Fitting a nanobody to a YgiT-type zinc finger protein

The site on this YgiT-type zinc finger protein posed a mixed chemical problem. Its strands and loops placed greasy valine, leucine and isoleucine side chains beside glutamates and polar backbone groups. A binder had to cover the oily patches while replacing the hydrogen bonds that their polar neighbours would otherwise make with water.

All structures and binding effects here were computed, not measured.

The target sequence was: MKIVWEQSIYVGNAPVFCSICGCQSYPVRNQNNQLLLAVIYNKQGVALGEACRDCVASGSVGIRSRLEERIQSLQAKIAELQTLAETEIQTPSLEQEFQAYRRDTV

The starting binder, a 117-residue nanobody, was: QLQLVESGGGLVQAGGSLRLSCTASGSAYNMGWFRQGPGKEREFVAVIMWSGGSTYYVDSVKGRFTISRDNAKNTLYLQMNSLKSEDTAVYYCAANLSNLSSHFQYWGKGTRVTVSS

Backbone model:
Amino acid sequence: MKIVWEQSIYVGNAPVFCSICGCQSYPVRNQNNQLLLAVIYNKQGVALGEACRDCVASGSVGIRSRLEERIQSLQAKIAELQTLAETEIQTPSLEQEFQAYRRDTV
Amino acid sequence: QLQLVESGGGLVQAGGSLRLSCTASGSAYNMGWFRQGPGKEREFVAVIMWSGGSTYYVDSVKGRFTISRDNAKNTLYLQMNSLKSEDTAVYYCAANLSNLSSHFQYWGKGTRVTVSS
Repeated sequence: MKIVWEQSIYVGNAPVFCSICGCQSYPVRNQNNQLLLAVIYNKQGVALGEACRDCVASGSVGIRSRLEERIQSLQAKIAELQTLAETEIQTPSLEQEFQAYRRDTV
Repeated sequence: QLQLVESGGGLVQAGGSLRLSCTASGSAYNMGWFRQGPGKEREFVAVIMWSGGSTYYVDSVKGRFTISRDNAKNTLYLQMNSLKSEDTAVYYCAANLSNLSSHFQYWGKGTRVTVSS
């Protein structure tokens, strides 16, 4: 992968998440008051994600370590979701939904 | 290499309407419209997401502009109603090839919109 600081037109309140650690990535301002965002490119030059400032600062060794940790975390989450998908799914009744709503307004 | 070609720009009276089109040379994920007014930096106008068709607009165009796309034709649209003189700009089509990035990597050459009072 190649990570490059790109000039970014930040799109309002839409969050940008770091592909490496999963935390929010924020554009930074350079000396020329330009908004920059670190973009991750694959070998084909396609933008596949963004990196937060802390992950960029950790260097290649740090980025690799953080990616390995995130992969393990996501694999665990996939296993949890697979278990949930295999279980019986019970949804609340419409009446229970209204009771919960009325409780919030009282 | 994704190529983007805008069309539909022109001269229009204030209060009028225009529809911009952008044809992509292949499939794109997220697509959007940006504009650059005289002496101004390029600014976000609208974006439409591939999945679910979610749309986002800059506040100054909400209720007046509508972004849409036809994925079968690889074409992006911007319906511009109730045009104002401050809408005068070169309008650029932008796209990315991945739903994993918010960075628009591909840009058209732009189409000029002039709103006269």

Numbering runs sequentially along each chain, without an antibody scheme. Every substitution was made in the best binder so far, called the template. The starting design had no reliable placement on the target, so its residues had no contacts to assign.

The first trial made S98V, S101H and H103R in CDR3, the nanobody's third binding loop. The variant was predicted to be about as able to bind as the template. Its placement remained uncertain, and it was not kept.

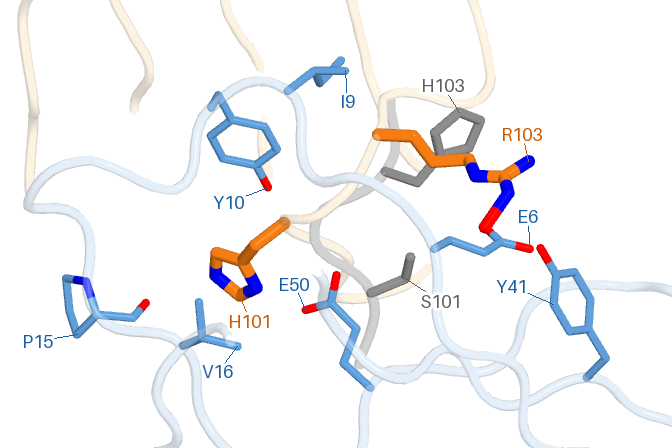
S101H and H103R near target Glu6, Tyr41 and Glu50, with the old binder laid onto the new pose, old side chains gray, new ones orange and target residues blue. Here and below, any dashes link polar atoms that lie close in one sampled model; only those that persist from model to model count as bonds in the text.

Trial 2 made S51G, removing a small polar side chain from CDR2. The likely effect was that binding became neither stronger nor weaker. No clear binding mode emerged, and serine stayed.

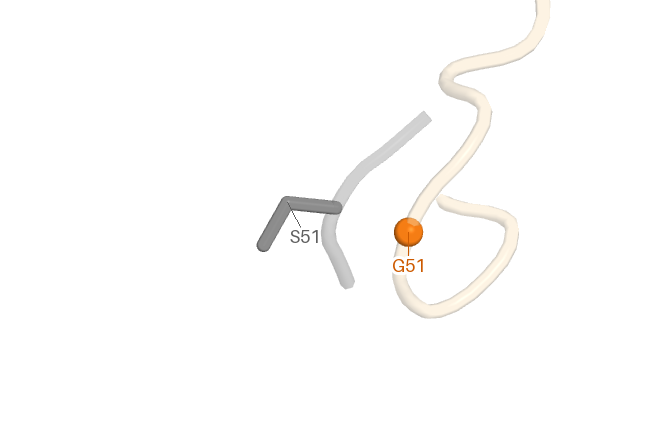
S51G, with no target residue close enough to be drawn.

Trial 3 made L100M in CDR3, exchanging a branched hydrophobic side chain for a flexible one. The modelled complex seemed about as tightly bound as before. Its geometry was still unresolved, and leucine stayed.

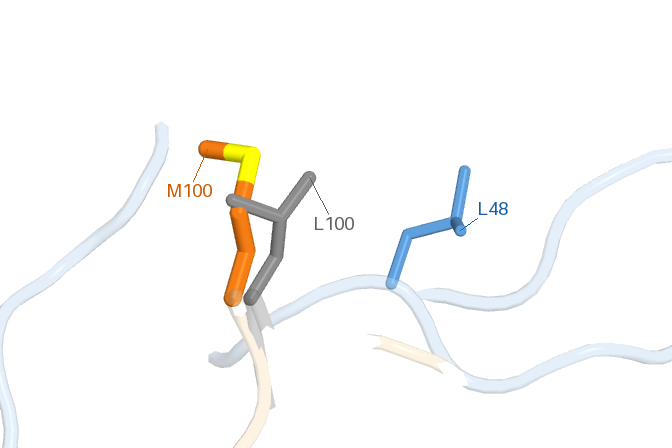
L100M beside target Leu48.

Trial 4 combined L97K, S101F and S102N, which appeared to impair binding in the model. With neither design reliably placed, contacts could not explain the decline.

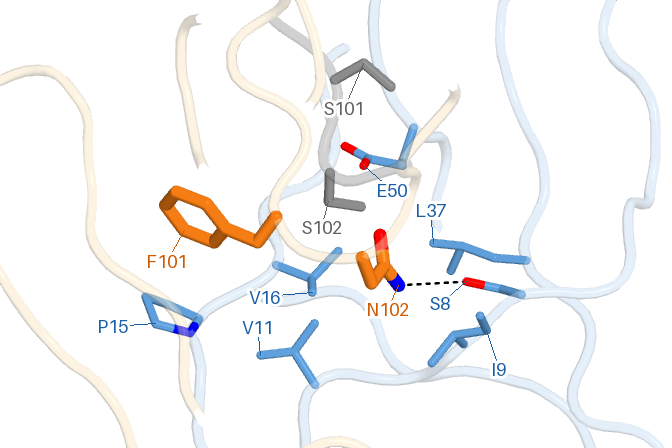
S101F and S102N near target Ser8, Val16 and Glu50, with the old binder laid onto the new pose.

Trial 5 put positive charges at two neutral positions with S102R and Q105K. The model suggested lower affinity than before. Despite the site's glutamates, the added charge produced no settled complex, and the starting design remained the template.

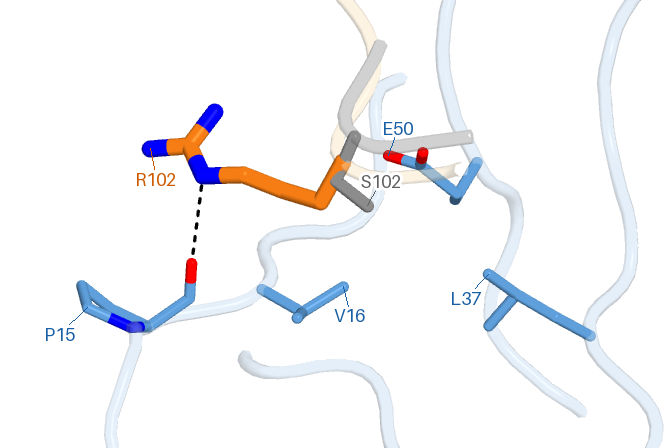
S102R near target Pro15, Val16, Leu37 and Glu50.

Trial 6 paired S101H with H103Y. Of the template and the variant, the predicted better binder was the variant, which became the new template. It had a defined position, with binder Tyr103 lying against target Glu6 and Val39 and hydrogen bonding to Tyr41. The backbone of binder His101 bonded to target Glu50. Since S101H had also appeared in the neutral first trial, tyrosine's ring and hydroxyl were the likelier cause, though neither substitution was tested alone.

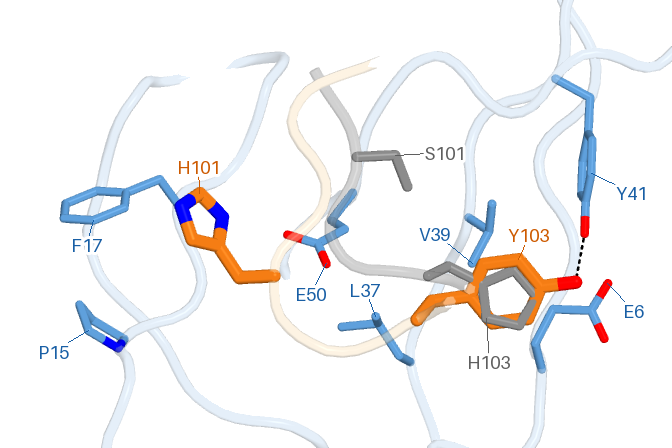
H103Y and S101H near target Glu6, Val39, Tyr41 and Glu50.

Trial 7 made H101R and S102L. Both old residues had bonded to target Glu50 through their backbones, and Ser102 also met target Ser8 and Tyr10. The variant was predicted to be far less able to bind. It lost its defined position, perhaps because these bulky side chains disturbed the loop's close approach.

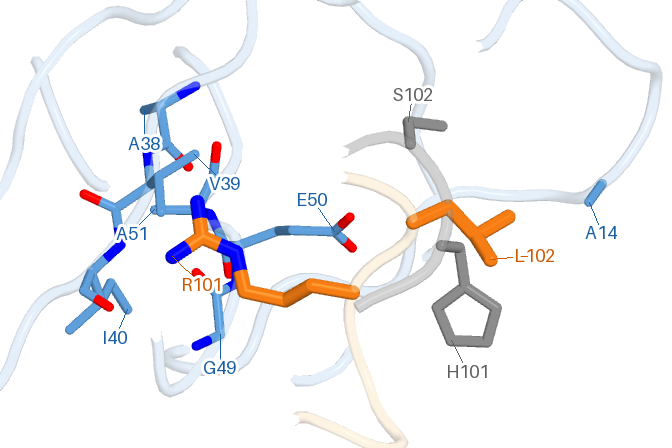
S102L and H101R near target Ala14, Val39 and Glu50, with the variant laid onto the earlier design's pose.

Trial 8 made H101T alone, replacing a histidine whose only steady contact was its backbone bond to target Glu50. The predicted effect was stronger binding, and the substitution was kept. Thr101 preserved that bond, nestled against target Ala14 and Val16, and hydrogen bonded to the backbone of Pro15. A short side chain with a hydroxyl apparently suited this spot better than a ring.

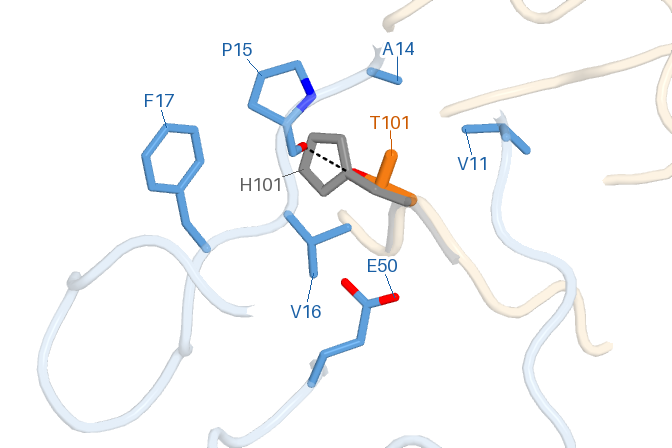
H101T among target Ala14, Pro15, Val16 and Glu50.

Trial 9 combined Y56H and S102R. Binder Tyr56, just past CDR2, had covered target Asn13, Ala14 and Pro15, while the Ser102 backbone bonded to target Ser8, Ile9 and Glu50. The modelled complex seemed more loosely bound. Arg102 reached target Val16, Ser25 and Pro27, but His56 made no lasting contact, and binder positions 100 and 102 both let go of Glu50. Those losses may have outweighed arginine's reach.

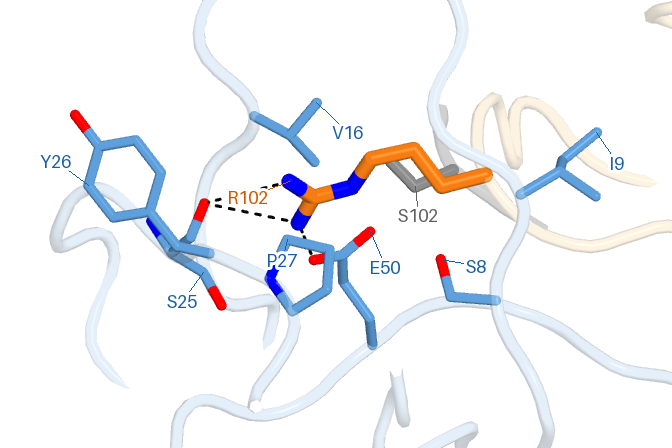
S102R near target Ser8, Ile9, Val16, Ser25 and Pro27.

Trial 10 made S98G and T101E. Binder Ser98 had rested on target Leu48, and Thr101 had engaged target Ala14 through Val16, plus Glu50. In the model, the pair appeared to impair binding severely, leaving no dependable placement. A negative charge near Glu50 was a plausible cause, though glycine could also have loosened the loop.

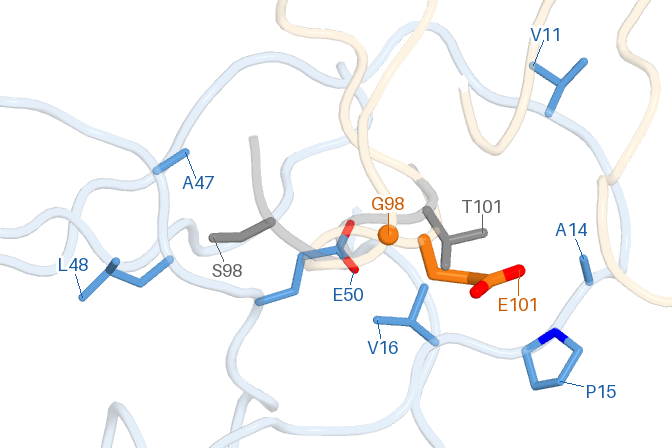
T101E and S98G near target Pro15, Val16, Leu48 and Glu50.

Trial 11 made L97I and Y103K. Binder Leu97 had touched target Val46, and Tyr103 had engaged target Glu6, Val39 and Tyr41. The model suggested far lower affinity and could no longer place the binder reliably. Losing the tyrosine seemed the larger chemical change, but its effect was not isolated.

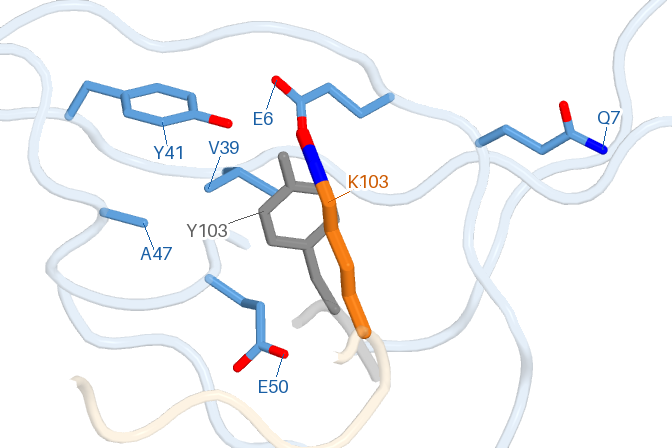
Y103K near target Glu6, Val39 and Tyr41.

Trial 12 combined S98R, S102E and Q105P. The serines had contacted target Leu48, Ser8, Ile9 and Glu50, while binder Gln105 lay against target Val46 and Ala47 and bonded to the backbones of Gly45 and Ala47. Of the two designs, the template was by far the better predicted binder. Arg98 found no steady partner, and Glu102 gave up the bonds to target Ser8 and Ile9 while touching Tyr10 and Val16. Pro105, unable to donate hydrogen bonds, only grazed target Ala47. Several anchors had apparently failed together.

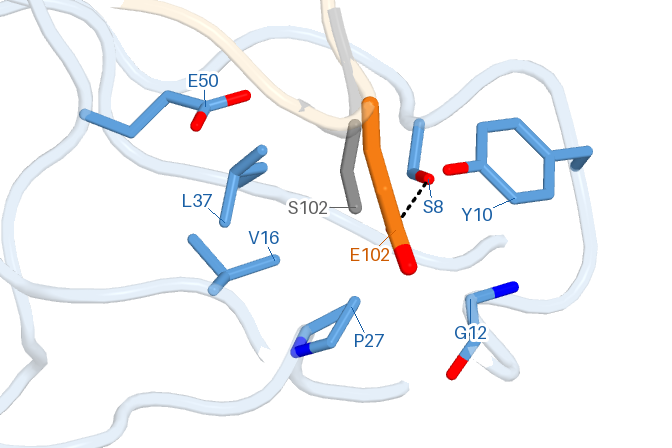
S102E near target Ser8, Tyr10, Val16 and Glu50.

Trial 13 made W50G and S102H. Trp50, in the binder's CDR2, had no consistent target contact, and Ser102 held target Ser8, Ile9 and Glu50 through its backbone. The variant was predicted to be better able to bind, and both substitutions entered the template. His102 retained those bonds, fitted against target Val11, Val16 and Pro27, and added hydrogen bonds to the backbones of Ile9 and Ala14. Binder Val47 also met target Val11, although Thr101 lost its packing. A ring able to both pack and hydrogen bond plausibly helped, but W50G may have contributed indirectly.

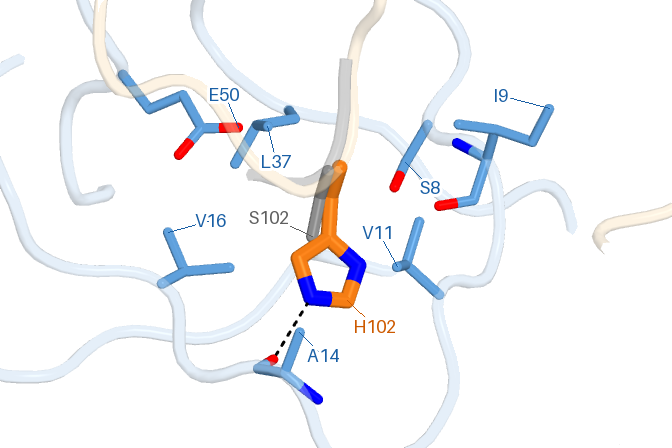
S102H among target Ser8, Ile9, Val11, Ala14 and Val16.

Trial 14 paired L100H with Y106F. Binder Leu100 had sat against target Val39 and the stretch from Ala47 to Glu50, whereas Tyr106 only brushed target Val46. The expected effect was much weaker binding. The complex lost its clear geometry, possibly because polar histidine was a poor match for leucine's largely greasy seat.

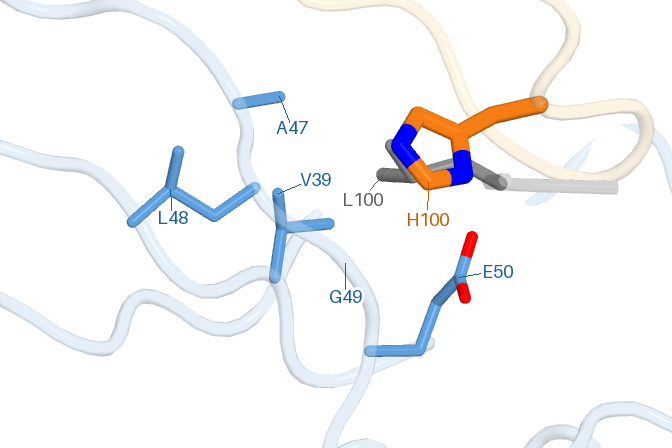
L100H near target Val39 and Ala47 through Glu50.

Trial 15 made S98F, T101S and F104Y. Binder Ser98 had touched target Leu48, Thr101 had bonded to target Pro15 and Glu50, and Phe104 had no regular partner. The modelled complex seemed more tightly bound, so all three were carried forward. Phe98 spanned target Val46 and Leu48, Ser101 kept the Pro15 bond and its backbone bond to Glu50, and Tyr104 skimmed target Val11. The binder's Tyr103 backbone also gained a bond to Glu50. Broader hydrophobic cover was a reasonable explanation, though the credit could not be divided.

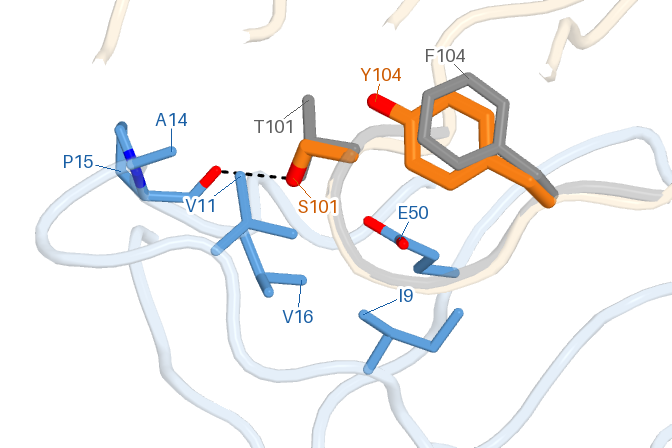
T101S and F104Y near target Val11, Pro15 and Glu50.

Trial 16 made F98R and L100F, changing the residues that covered target Val39 and Val46 through Glu50. As modelled, the pair appeared to impair binding greatly. Phe100 kept leucine's partners, but Arg98 lost target Val46. Although binder His102 picked up target Tyr10, positions 101 to 103 all lost their backbone bonds to Glu50, suggesting that the new side chains had displaced the loop.

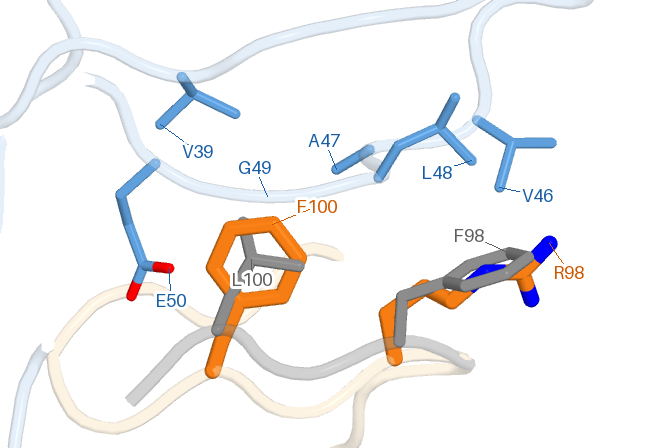
L100F and F98R near target Val39, Val46, Leu48 and Glu50.

Trial 17 combined Y56I, L100D and H102M. Tyr56 had covered target Asn13 through Pro15, Leu100 the patch around target Leu48, and His102 had both packed and bonded around target Ile9 and Val16. The model suggested much lower affinity. Ile56 retained only target Ala14, Asp100 scarcely reached the target, and Met102 still packed but lost the bonds to target Ser8, Ile9 and Ala14. Repulsion between Asp100 and target Glu50 may have compounded these losses.

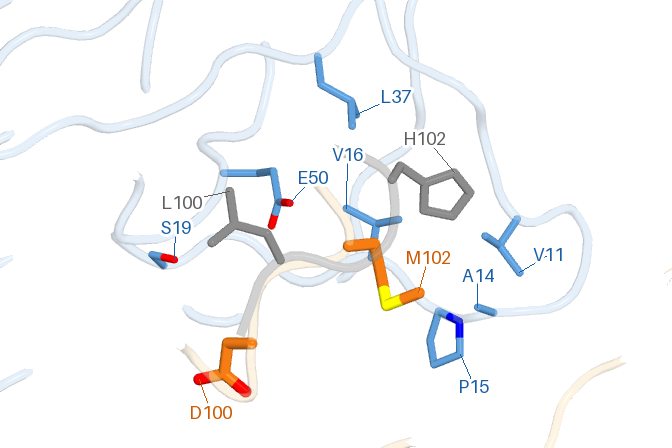
H102M and L100D near target Val11, Ala14, Val16 and Glu50.

Trial 18 made L97M, F98K and Q105I. Binder Leu97 had lightly touched target Val46, Phe98 had covered Val46 and Leu48, and Gln105 had bonded to target Gly45 and Ala47. The template was predicted to be the better binder by a wide margin. The variant had no trustworthy placement, perhaps because it put a charge on a greasy patch while removing glutamine's hydrogen bonds.

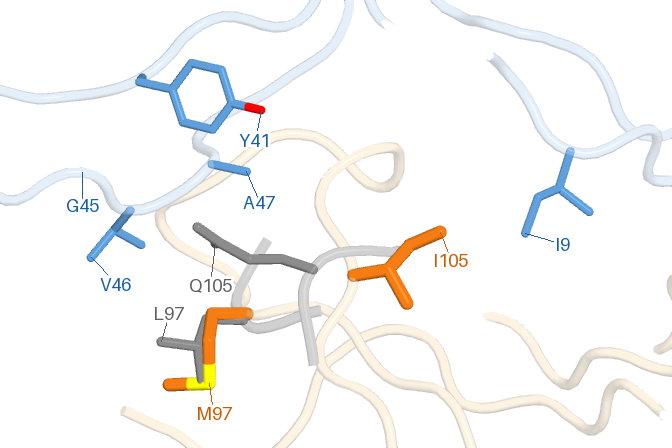
Q105I and L97M near target Gly45, Val46 and Ala47, with the variant laid onto the earlier design's pose.

The best design overall came from trial 15 and carried W50G, S98F, S102H, H103Y and F104Y, with position 101 back at its original serine. It was predicted to bind far better than the start, with moderate confidence in the interface.

Its sequence was: QLQLVESGGGLVQAGGSLRLSCTASGSAYNMGWFRQGPGKEREFVAVIMGSGGSTYYVDSVKGRFTISRDNAKNTLYLQMNSLKSEDTAVYYCAANLFNLSHYYQYWGKGTRVTVSS

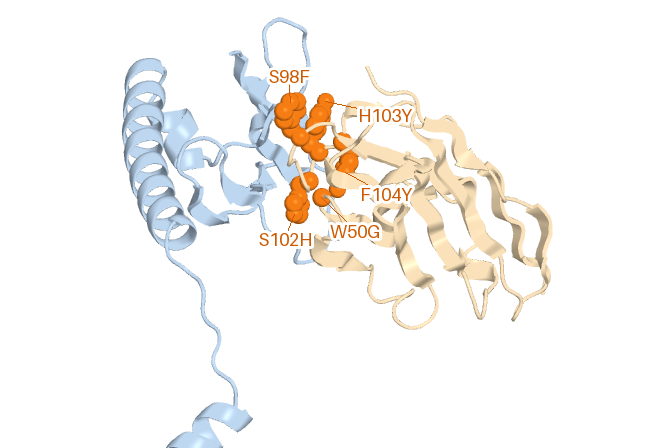
The whole final complex, with the target pale blue, the binder pale orange and side chains that differ from the start as orange spheres.

The predictions favored an interface carried by CDR3: phenylalanine at 98 and leucine at 100 over the target's Leu48 region, a small hydroxyl-bearing residue at 101 by target Pro15, histidine at 102 for packing and hydrogen bonding, tyrosine at 103 reaching target Tyr41, and glutamine at 105 bonding to the target backbone. The binder backbone from 101 to 103 held target Glu50. Around this core, binder Tyr56 covered target Asn13 through Pro15, while binder Phe34, Phe44, Val47 and Trp107 together covered target Ile9 and Val11.

The predictions disfavored charged residues at binder positions 98, 100 to 103 and 105, polar or bulkier replacements for Leu100, and loss of Tyr56 or Gln105, although these warnings came from combined substitutions. Above all, they favored covering the greasy patches without disturbing the loop's backbone hydrogen bonds.